# Substitutions in a minibinder against ficolin-1-like from Physella acuta

A tryptophan stood out at the chosen site on ficolin-1-like from Physella acuta, lying in a loop next to an arginine, with tyrosines and histidines elsewhere on the same surface. The starting design, an 85-residue minibinder, met this surface mainly through its second helix, with a small contribution from its fourth.

Target sequence: MKRCYAEREVMTMLGKNFLCDTKTDGGGWILIQRRIKPGVDFVRNWEEYKQGFGTLTGDFWIGLDFIYSLITQHSYELRVDMKYQNRSYYAKYHTFSIANEADKFRLTVTGWSGTTGDSFYAQNNKQFYTIDRPSANTCTEHYQAGWWWGNCYSVFLNGLWNETRRWNGIHWDSLGQGVTTLQSAEMKLRKKNY

Starting binder: NLLERVAEQGAAGASSPERRQRQALEARAFARHLLHVIEDLPEEMSDLREALERLIERAAAGEIDYDEFIRTGQEILAEVKRRKQ

This is the structural model for those sequences.
């Protein structure tokens, strides 16, 4: 079984560099998204969300194509680590998957556990949308970053830093009062039965 | 508060704990979005702003059920989008 061997090390797979978390919850986590500081624009088009953007030293989105390549090879679980009001929280989902591009990378995220409520449920079974391929409702138009928009979100990890419009922040509903921004967030995947 | 009342009323009448949780969460999320749209509407669409405001108040008061709240809100949002084209 291939494993990440060093804490926060850069690894290469399928021609792509990525970060591992080798210590949290027994390790083995591949980071697919991170929010730790301003500087990377998350208002990006469909191709950018497919290919990935950002930096491995700051904020990034790994890319839907890379995520899809992972989940077609093995079954994965999701962990989200968050900081809010100087406290750490997490959510885990026993099943994480996305459909292919023809079904707009539709999200499956089920089997919740953790220190938060299951707010990600609002995004379960939703297709991915970007500003240049928007949802039929007004969600993409108003929040602009790529995400699995429902009507619209209870979780929005691709939100904007320090947003003066109170609705566009990095958000997990059960932790905030609907308008608060998380201090940090990481989305990471691990092979089931790791 | 208004979002909390909408969530409570959106869950009312749900037949299972799971459906209650789902409907509360989705009703709150939808009301949050409608408030964002209300803030963003131009003055020439004041009729749609007022319709959305009234809809949210009716939902919070329990005067409409979850399905009607979602359906009617989506119809108003579709009209907002149509007028912007």
């Amino acid at each position: 079984m291939k494993r990440c061997y060093a804490e926060r090390e850069v690894m290469t797979m399928l021609g792509k560099n990525f970060l591992c978390d080798t210590k949290t919850d027994g390790g083995g986590w591949i980071l697919i998204q991170r929010r730790i500081k301003p500087g990377v624009d998350f208002v990006r088009n469909w191709e950018e969300y497919k290919q990935g953007f950002g930096t491995l030293t700051g904020d990034f989105w790994i890319g839907l194509d890379f995520i899809y390549s992972l989940i077609t090879q093995h079954s994965y679980e999701l962990r989200v680590d968050m900081k809010y009001q100087n406290r750490s929280y997490y959510a885990k989902y026993h099943t994480f998957s996305i459909a292919n591009e023809a079904d707009k990378f539709r999200l499956t995220v089920t089997g919740w556990s953790g220190t938060t409520g299951d707010s990600f449920y609002a995004q379960n079974n939703k297709q991915f949308y970007t500003i240049d391929r928007p949802s039929a409702n007004t969600c993409t138009e108003h929040y602009q970053a790529g995400w699995w928009w429902g009507n619209c979100y209870s979780v929005f990890l691709n939100g904007l830093w320090n947003e003066t419009r109170r609705w566009n922040g990095i958000h997990w509903d059960s932790l905030g009062q609907g308008v608060t921004t998380l201090q940090s967030a990481e989305m990471k995947l691990r092979k089931k039965n790791y | 508060n208004l979002l909390e009342r909408v969530a409570e009323q959106g869950a009312a009448g749900a037949s299972s704990p799971e459906r209650r949780q789902r409907q509360a969460l989705e009703a709150r999320a939808f009301a949050r979005h409608l408030l964002h749209v209300i803030e963003d509407l131009p003055e020439e669409m004041s009729d749609l702003r007022e319709a959305l405001e009234r809809l949210i108040e009716r939902a919070a008061a329990g005067e409409i059920d979850y399905d009607e709240f979602i359906r009617t809100g989506q119809e108003i949002l579709a009209e907002v989008k149509r007028r912007k084209q």

All structures were modelled, and every statement about binding is a prediction from those models rather than a measurement. Each candidate was made from the best design so far, the incumbent, and compared with it. Substitutions always refer to the binder.

## A29I

Binder Ala29, in helix 2, rested against target Tyr153. With A29I, the complex was predicted to form more readily, and the candidate became the incumbent. Isoleucine reached target Asn151 and Ser154 as well as Tyr153, suggesting that its branched, nonpolar side chain filled space that alanine had left open.

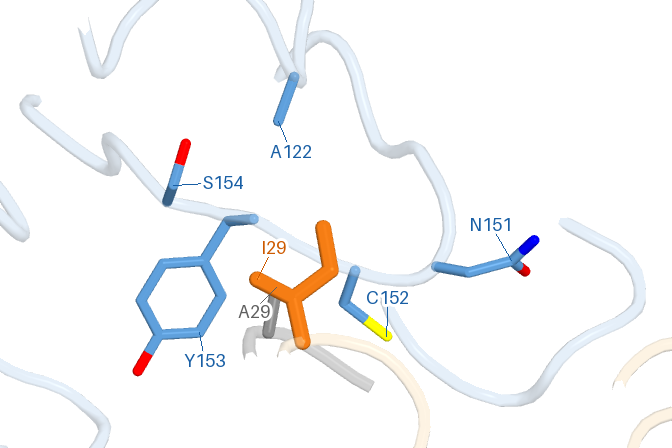
A29I beside target Asn151, Tyr153 and Ser154, with the old side chain gray, the new one orange and target residues blue. These views use one predicted model apiece and draw its polar contacts as dashes; some don't hold up in repeat predictions, and the text doesn't count them.

## I29S

The next substitution exchanged the same isoleucine, lying across target Asn151, Tyr153 and Ser154, for serine. Here I29S lowered predicted binding, and Ile29 stayed. Serine only grazed the loop, probably being too small and polar to cover it.

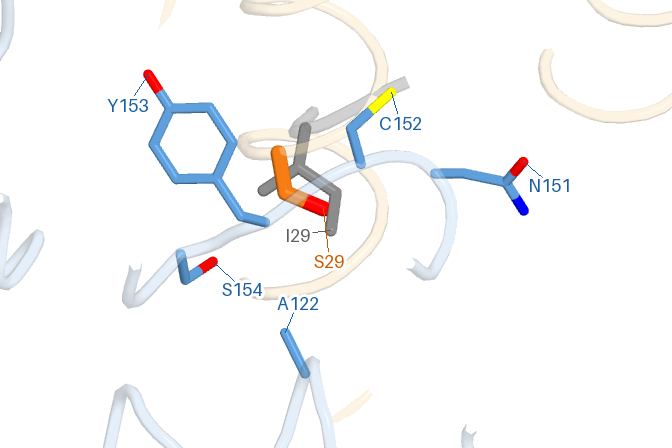
I29S with the target loop from Asn151 to Ser154.

## R32P

Binder Arg32, in helix 2, hydrogen-bonded to the backbone of target Tyr153 and formed a salt bridge with Asp173. When R32P was introduced, modelled binding weakened greatly, and the candidate was discarded. The binder could no longer be placed reliably on the target. Proline can make neither interaction and tends to kink helices, so lost contacts and distortion may both have contributed.

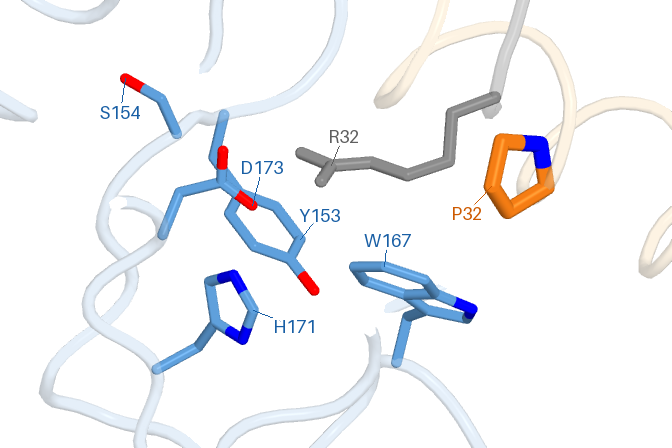
R32P near target Tyr153, Trp167 and Asp173.

## F30Y/H33Y

In helix 2, binder Phe30 lay against target Asn151 and shared a backbone hydrogen bond with it. Binder His33 hydrogen-bonded to target Thr138 and Tyr143 and touched His142 and Cys152. The prediction for F30Y/H33Y was much weaker binding than the incumbent's, and the pair was dropped.

Tyr30 still touched target Asn151 but lacked the backbone bond, while Tyr33 bonded to Thr138 but no longer to Tyr143. The larger rings may have shifted the helix, although their effects could not be separated.

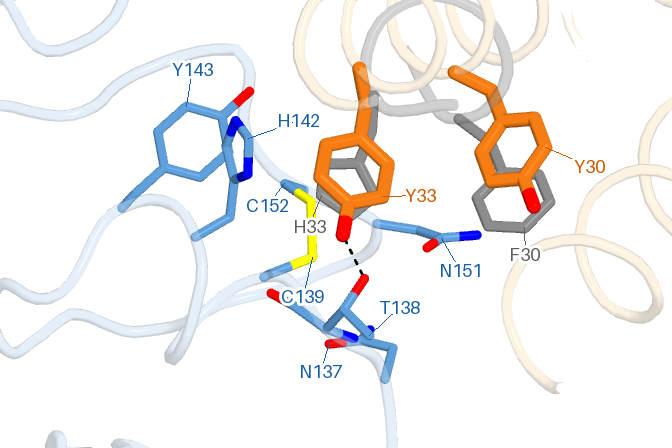
F30Y/H33Y among target Thr138, His142, Tyr143, Asn151 and Cys152.

## D40I

Binder Asp40, further along helix 2, hydrogen-bonded to target His142, paired with Arg165 and touched Trp167. Modelling D40I indicated that it impaired binding, so aspartate was retained. Isoleucine kept only a contact with His142, and the loss of a negative charge beside the target's arginines was the likely cost.

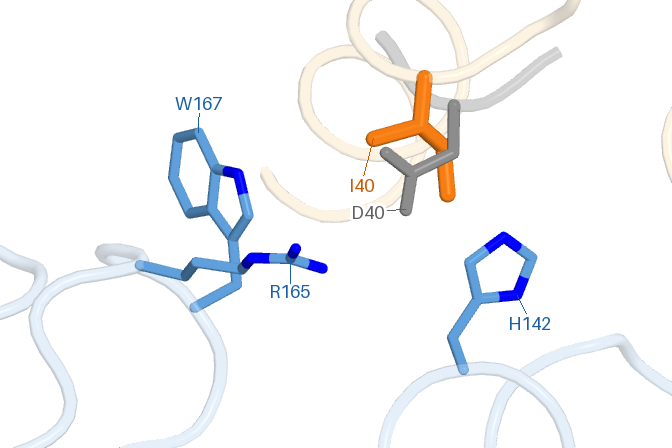
D40I near target His142, Arg165 and Trp167.

## L77N/K81Q

In helix 4, binder Leu77 touched target Thr138, while binder Lys81 bonded to the backbone of Ser135 and formed a salt bridge with Glu141. Relative to the incumbent, predicted affinity was lowered by L77N/K81Q, and neither substitution was kept. Both new amides lay against Thr138, and the lysine's polar links were gone. Losing those links or the leucine's nonpolar surface could have accounted for the decline.

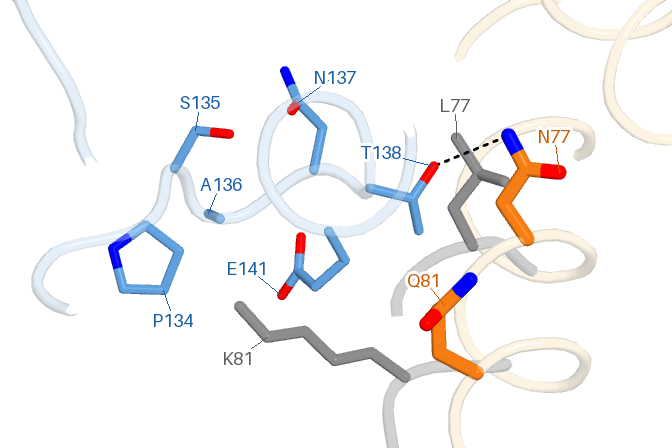
L77N/K81Q beside target Ser135, Thr138 and Glu141.

## L77F

Binder Leu77, against target Thr138, was then changed alone. With L77F, the complex was expected to form less readily, and leucine remained. Phenylalanine still touched Thr138, but the hydrogen bonds from binder Phe30 to target Asn151 and from binder Asp40 to target His142 disappeared. The ring may have altered how the binder sat without reaching any new partner.

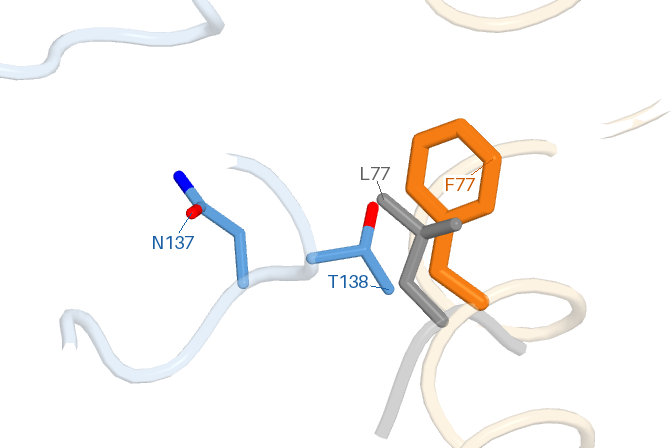
L77F next to target Asn137 and Thr138.

## H36I/K81H

Binder His36, in helix 2, made hydrogen bonds with target His142 and Tyr143 and leaned on Trp167; binder Lys81 still engaged target Ser135 and Glu141. Here H36I/K81H raised predicted binding, and this candidate became the incumbent.

Ile36 nestled among target His142, Arg166 and Trp167, and His81 settled against Ala136. Binder Asp40 also switched its salt bridge from target Arg165 to Arg166. Nonpolar contact near the tryptophan plausibly outweighed the lost polar interactions, but neither substitution was tested alone.

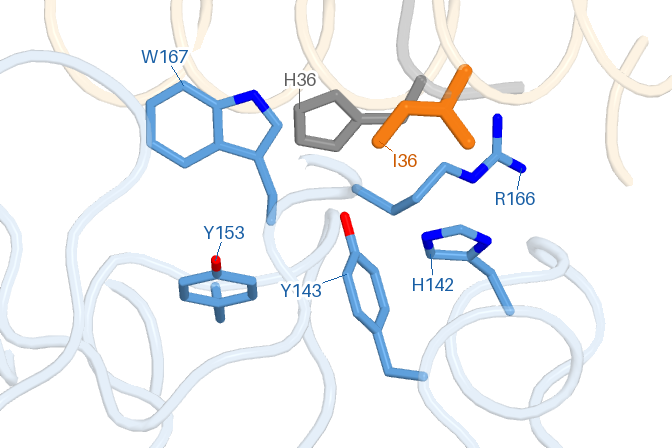
H36I among target His142, Tyr143, Arg166 and Trp167.

## L25Y

Binder Leu25, early in helix 2, touched target Tyr121 and Ser154. Once L25Y was introduced, modelled binding weakened, so the incumbent stood. Tyrosine preserved both contacts and added hydrogen bonds to target Ser119 and Asp173, leaving the decline unexplained by the contacts.

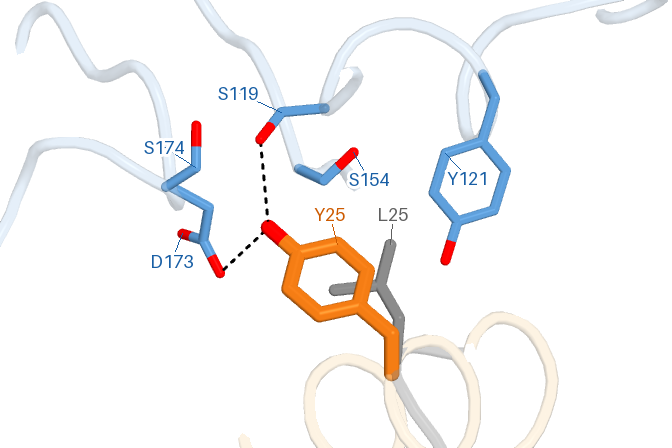
L25Y near target Ser119, Tyr121, Ser154 and Asp173.

## I29N/F30E

Binder Ile29 covered target Asn151, Tyr153 and Ser154, and neighbouring Phe30 met Asn151 through both its ring and its backbone. For I29N/F30E, the prediction was a large loss of binding, and the candidate was rejected.

Asn29 hydrogen-bonded to target Ser154 and the Tyr153 backbone, and Glu30 to Asn151, but the close packing and the backbone-to-backbone bond were lost. Polar groups must shed water to enter an interface, and the new bonds probably failed to repay that cost. This agreed with I29S, though the share due to each substitution was unknown.

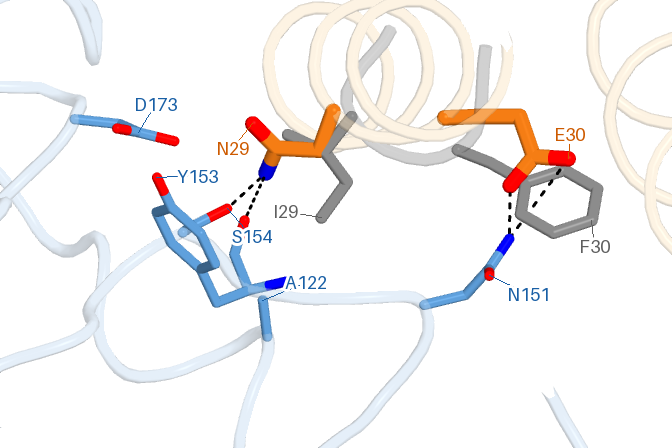
I29N/F30E against target Asn151, Tyr153 and Ser154.

## R22H/E39K

Towards opposite ends of helix 2, binder Arg22 lay against target Tyr121 and binder Glu39 paired with target Arg166. In the model, R22H/E39K appeared to leave binding essentially unaffected, and it was not carried forward. His22 kept the contact with Tyr121 and added a hydrogen bond, whereas Lys39 found no lasting partner. Either both positions were tolerant, or a gain offset a loss.

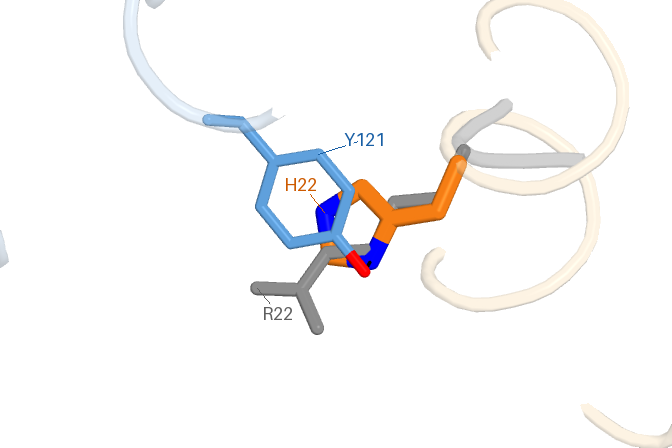
R22H beside target Tyr121.

## F30L/A78F

Binder Phe30 retained its ring contact and backbone bond with target Asn151, while binder Ala78, in helix 4, only brushed target Ala136. Relative to the incumbent, predicted affinity was raised by F30L/A78F, and both substitutions were adopted.

Leu30 preserved the backbone bond, Phe78 lay firmly against target Ala136, and binder Arg32 gained packing with target Tyr153. The new ring may have filled a gap beside helix 4, or the smaller leucine may have let helix 2 settle; the pair did not distinguish these explanations.

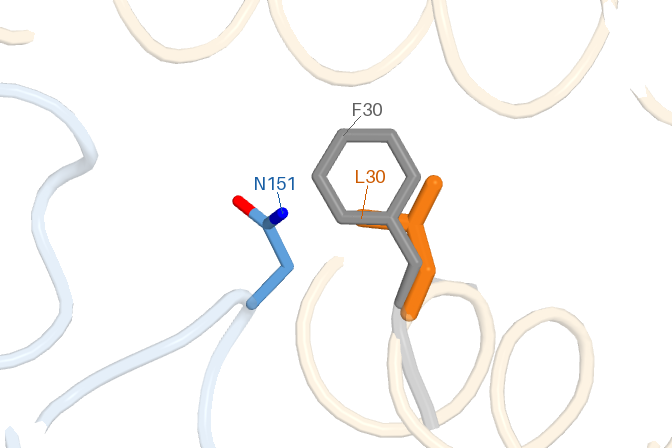
F30L beside target Asn151.

## H81W

Binder His81 rested on target Ala136. With H81W, the complex was predicted to form about as readily as before, so histidine stayed. Tryptophan touched the same alanine and nothing new, suggesting that the extra ring area went unused.

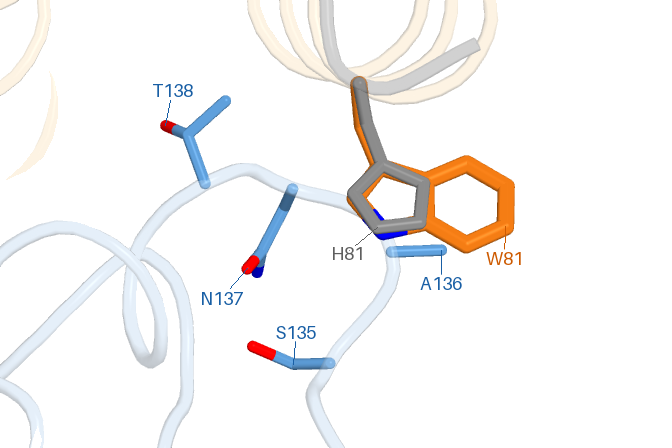
H81W along the target loop from Ser135 to Thr138.

## H33F

Binder His33 hydrogen-bonded to target Thr138 and Tyr143 while sitting against Cys139, His142 and Cys152. Here H33F lowered predicted binding, and histidine was retained. Phenylalanine occupied the same pocket but made neither hydrogen bond. The pocket thus seemed to favor a compact ring with polar atoms, consistent with the earlier candidate containing H33Y, which had also lost the Tyr143 bond.

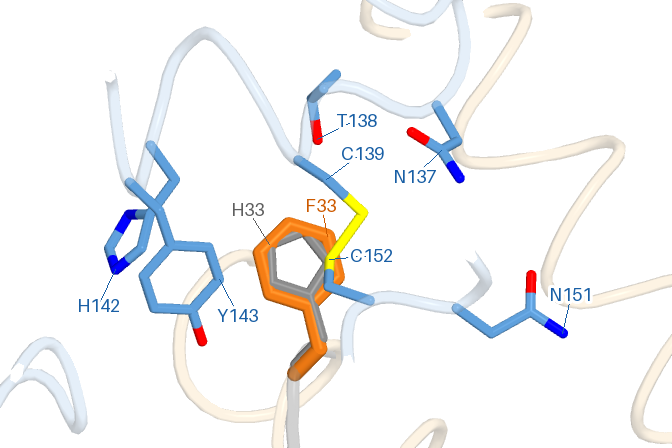
H33F among target Thr138, Cys139, His142, Tyr143 and Cys152.

## I36L/E39I

Binder Ile36 contacted target His142, Arg166 and Trp167, and binder Glu39 paired with Arg166. When I36L/E39I was introduced, modelled binding weakened, and the incumbent was kept. Leu36 held the same neighbours and added target Tyr143, but Ile39 made no persistent contact. The missing salt bridge may have mattered, yet the candidate with E39K had lost it without a net penalty, so leucine's different shape was also a possible cause.

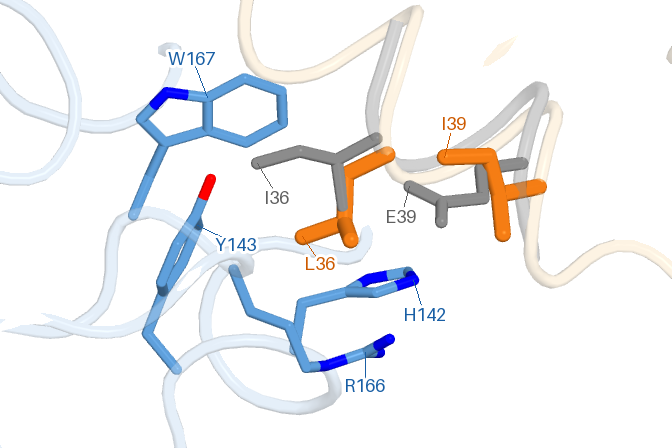
I36L/E39I near target His142, Tyr143, Arg166 and Trp167.

## What the predictions favored at this site

The best design combined A29I, F30L, H36I, A78F and K81H. It was predicted to bind far better than the starting design, and its interface was modelled with confidence.

Final binder: NLLERVAEQGAAGASSPERRQRQALEARILARHLLIVIEDLPEEMSDLREALERLIERAAAGEIDYDEFIRTGQEILFEVHRRKQ

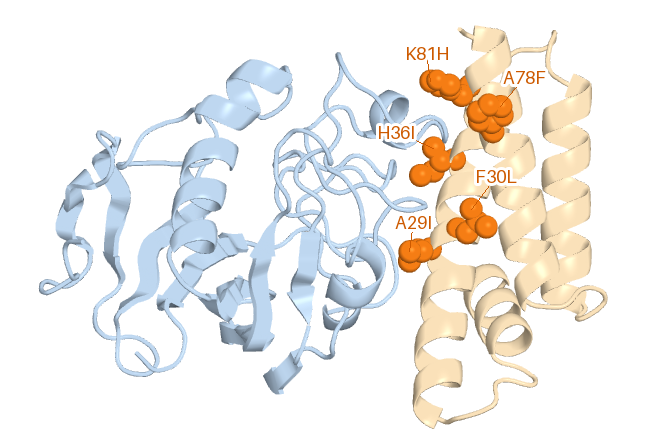
The final complex, with the target pale blue, the binder pale orange and side chains that differ from the start as orange spheres.

Helix 2 carried most of the interface, and the predictions favored alternating nonpolar and polar contacts along it. Binder position 29 preferred isoleucine over target Asn151, Tyr153 and Ser154. Arg32 tied the binder to target Tyr153 and Asp173, and His33 supplied hydrogen bonds to target Thr138 and Tyr143. An acid at position 40 suited the target's Arg165 and Arg166, while the case for one at 39 was uncertain.

Other preferences rested on paired substitutions and were less secure: isoleucine at 36 against target Trp167, leucine at 30 with its backbone bond to Asn151 intact, and rings at 78 and 81 against Ala136. Enlarging the ring at 81 brought no predicted benefit.

The predictions argued against proline at 32, small or polar side chains at 29, larger rings at 33, and the aromatic replacements tried for Leu25 and Leu77. New hydrogen bonds did not by themselves raise predicted affinity. The models favored close nonpolar fit that left the polar interactions of binder Arg32 and His33 in place.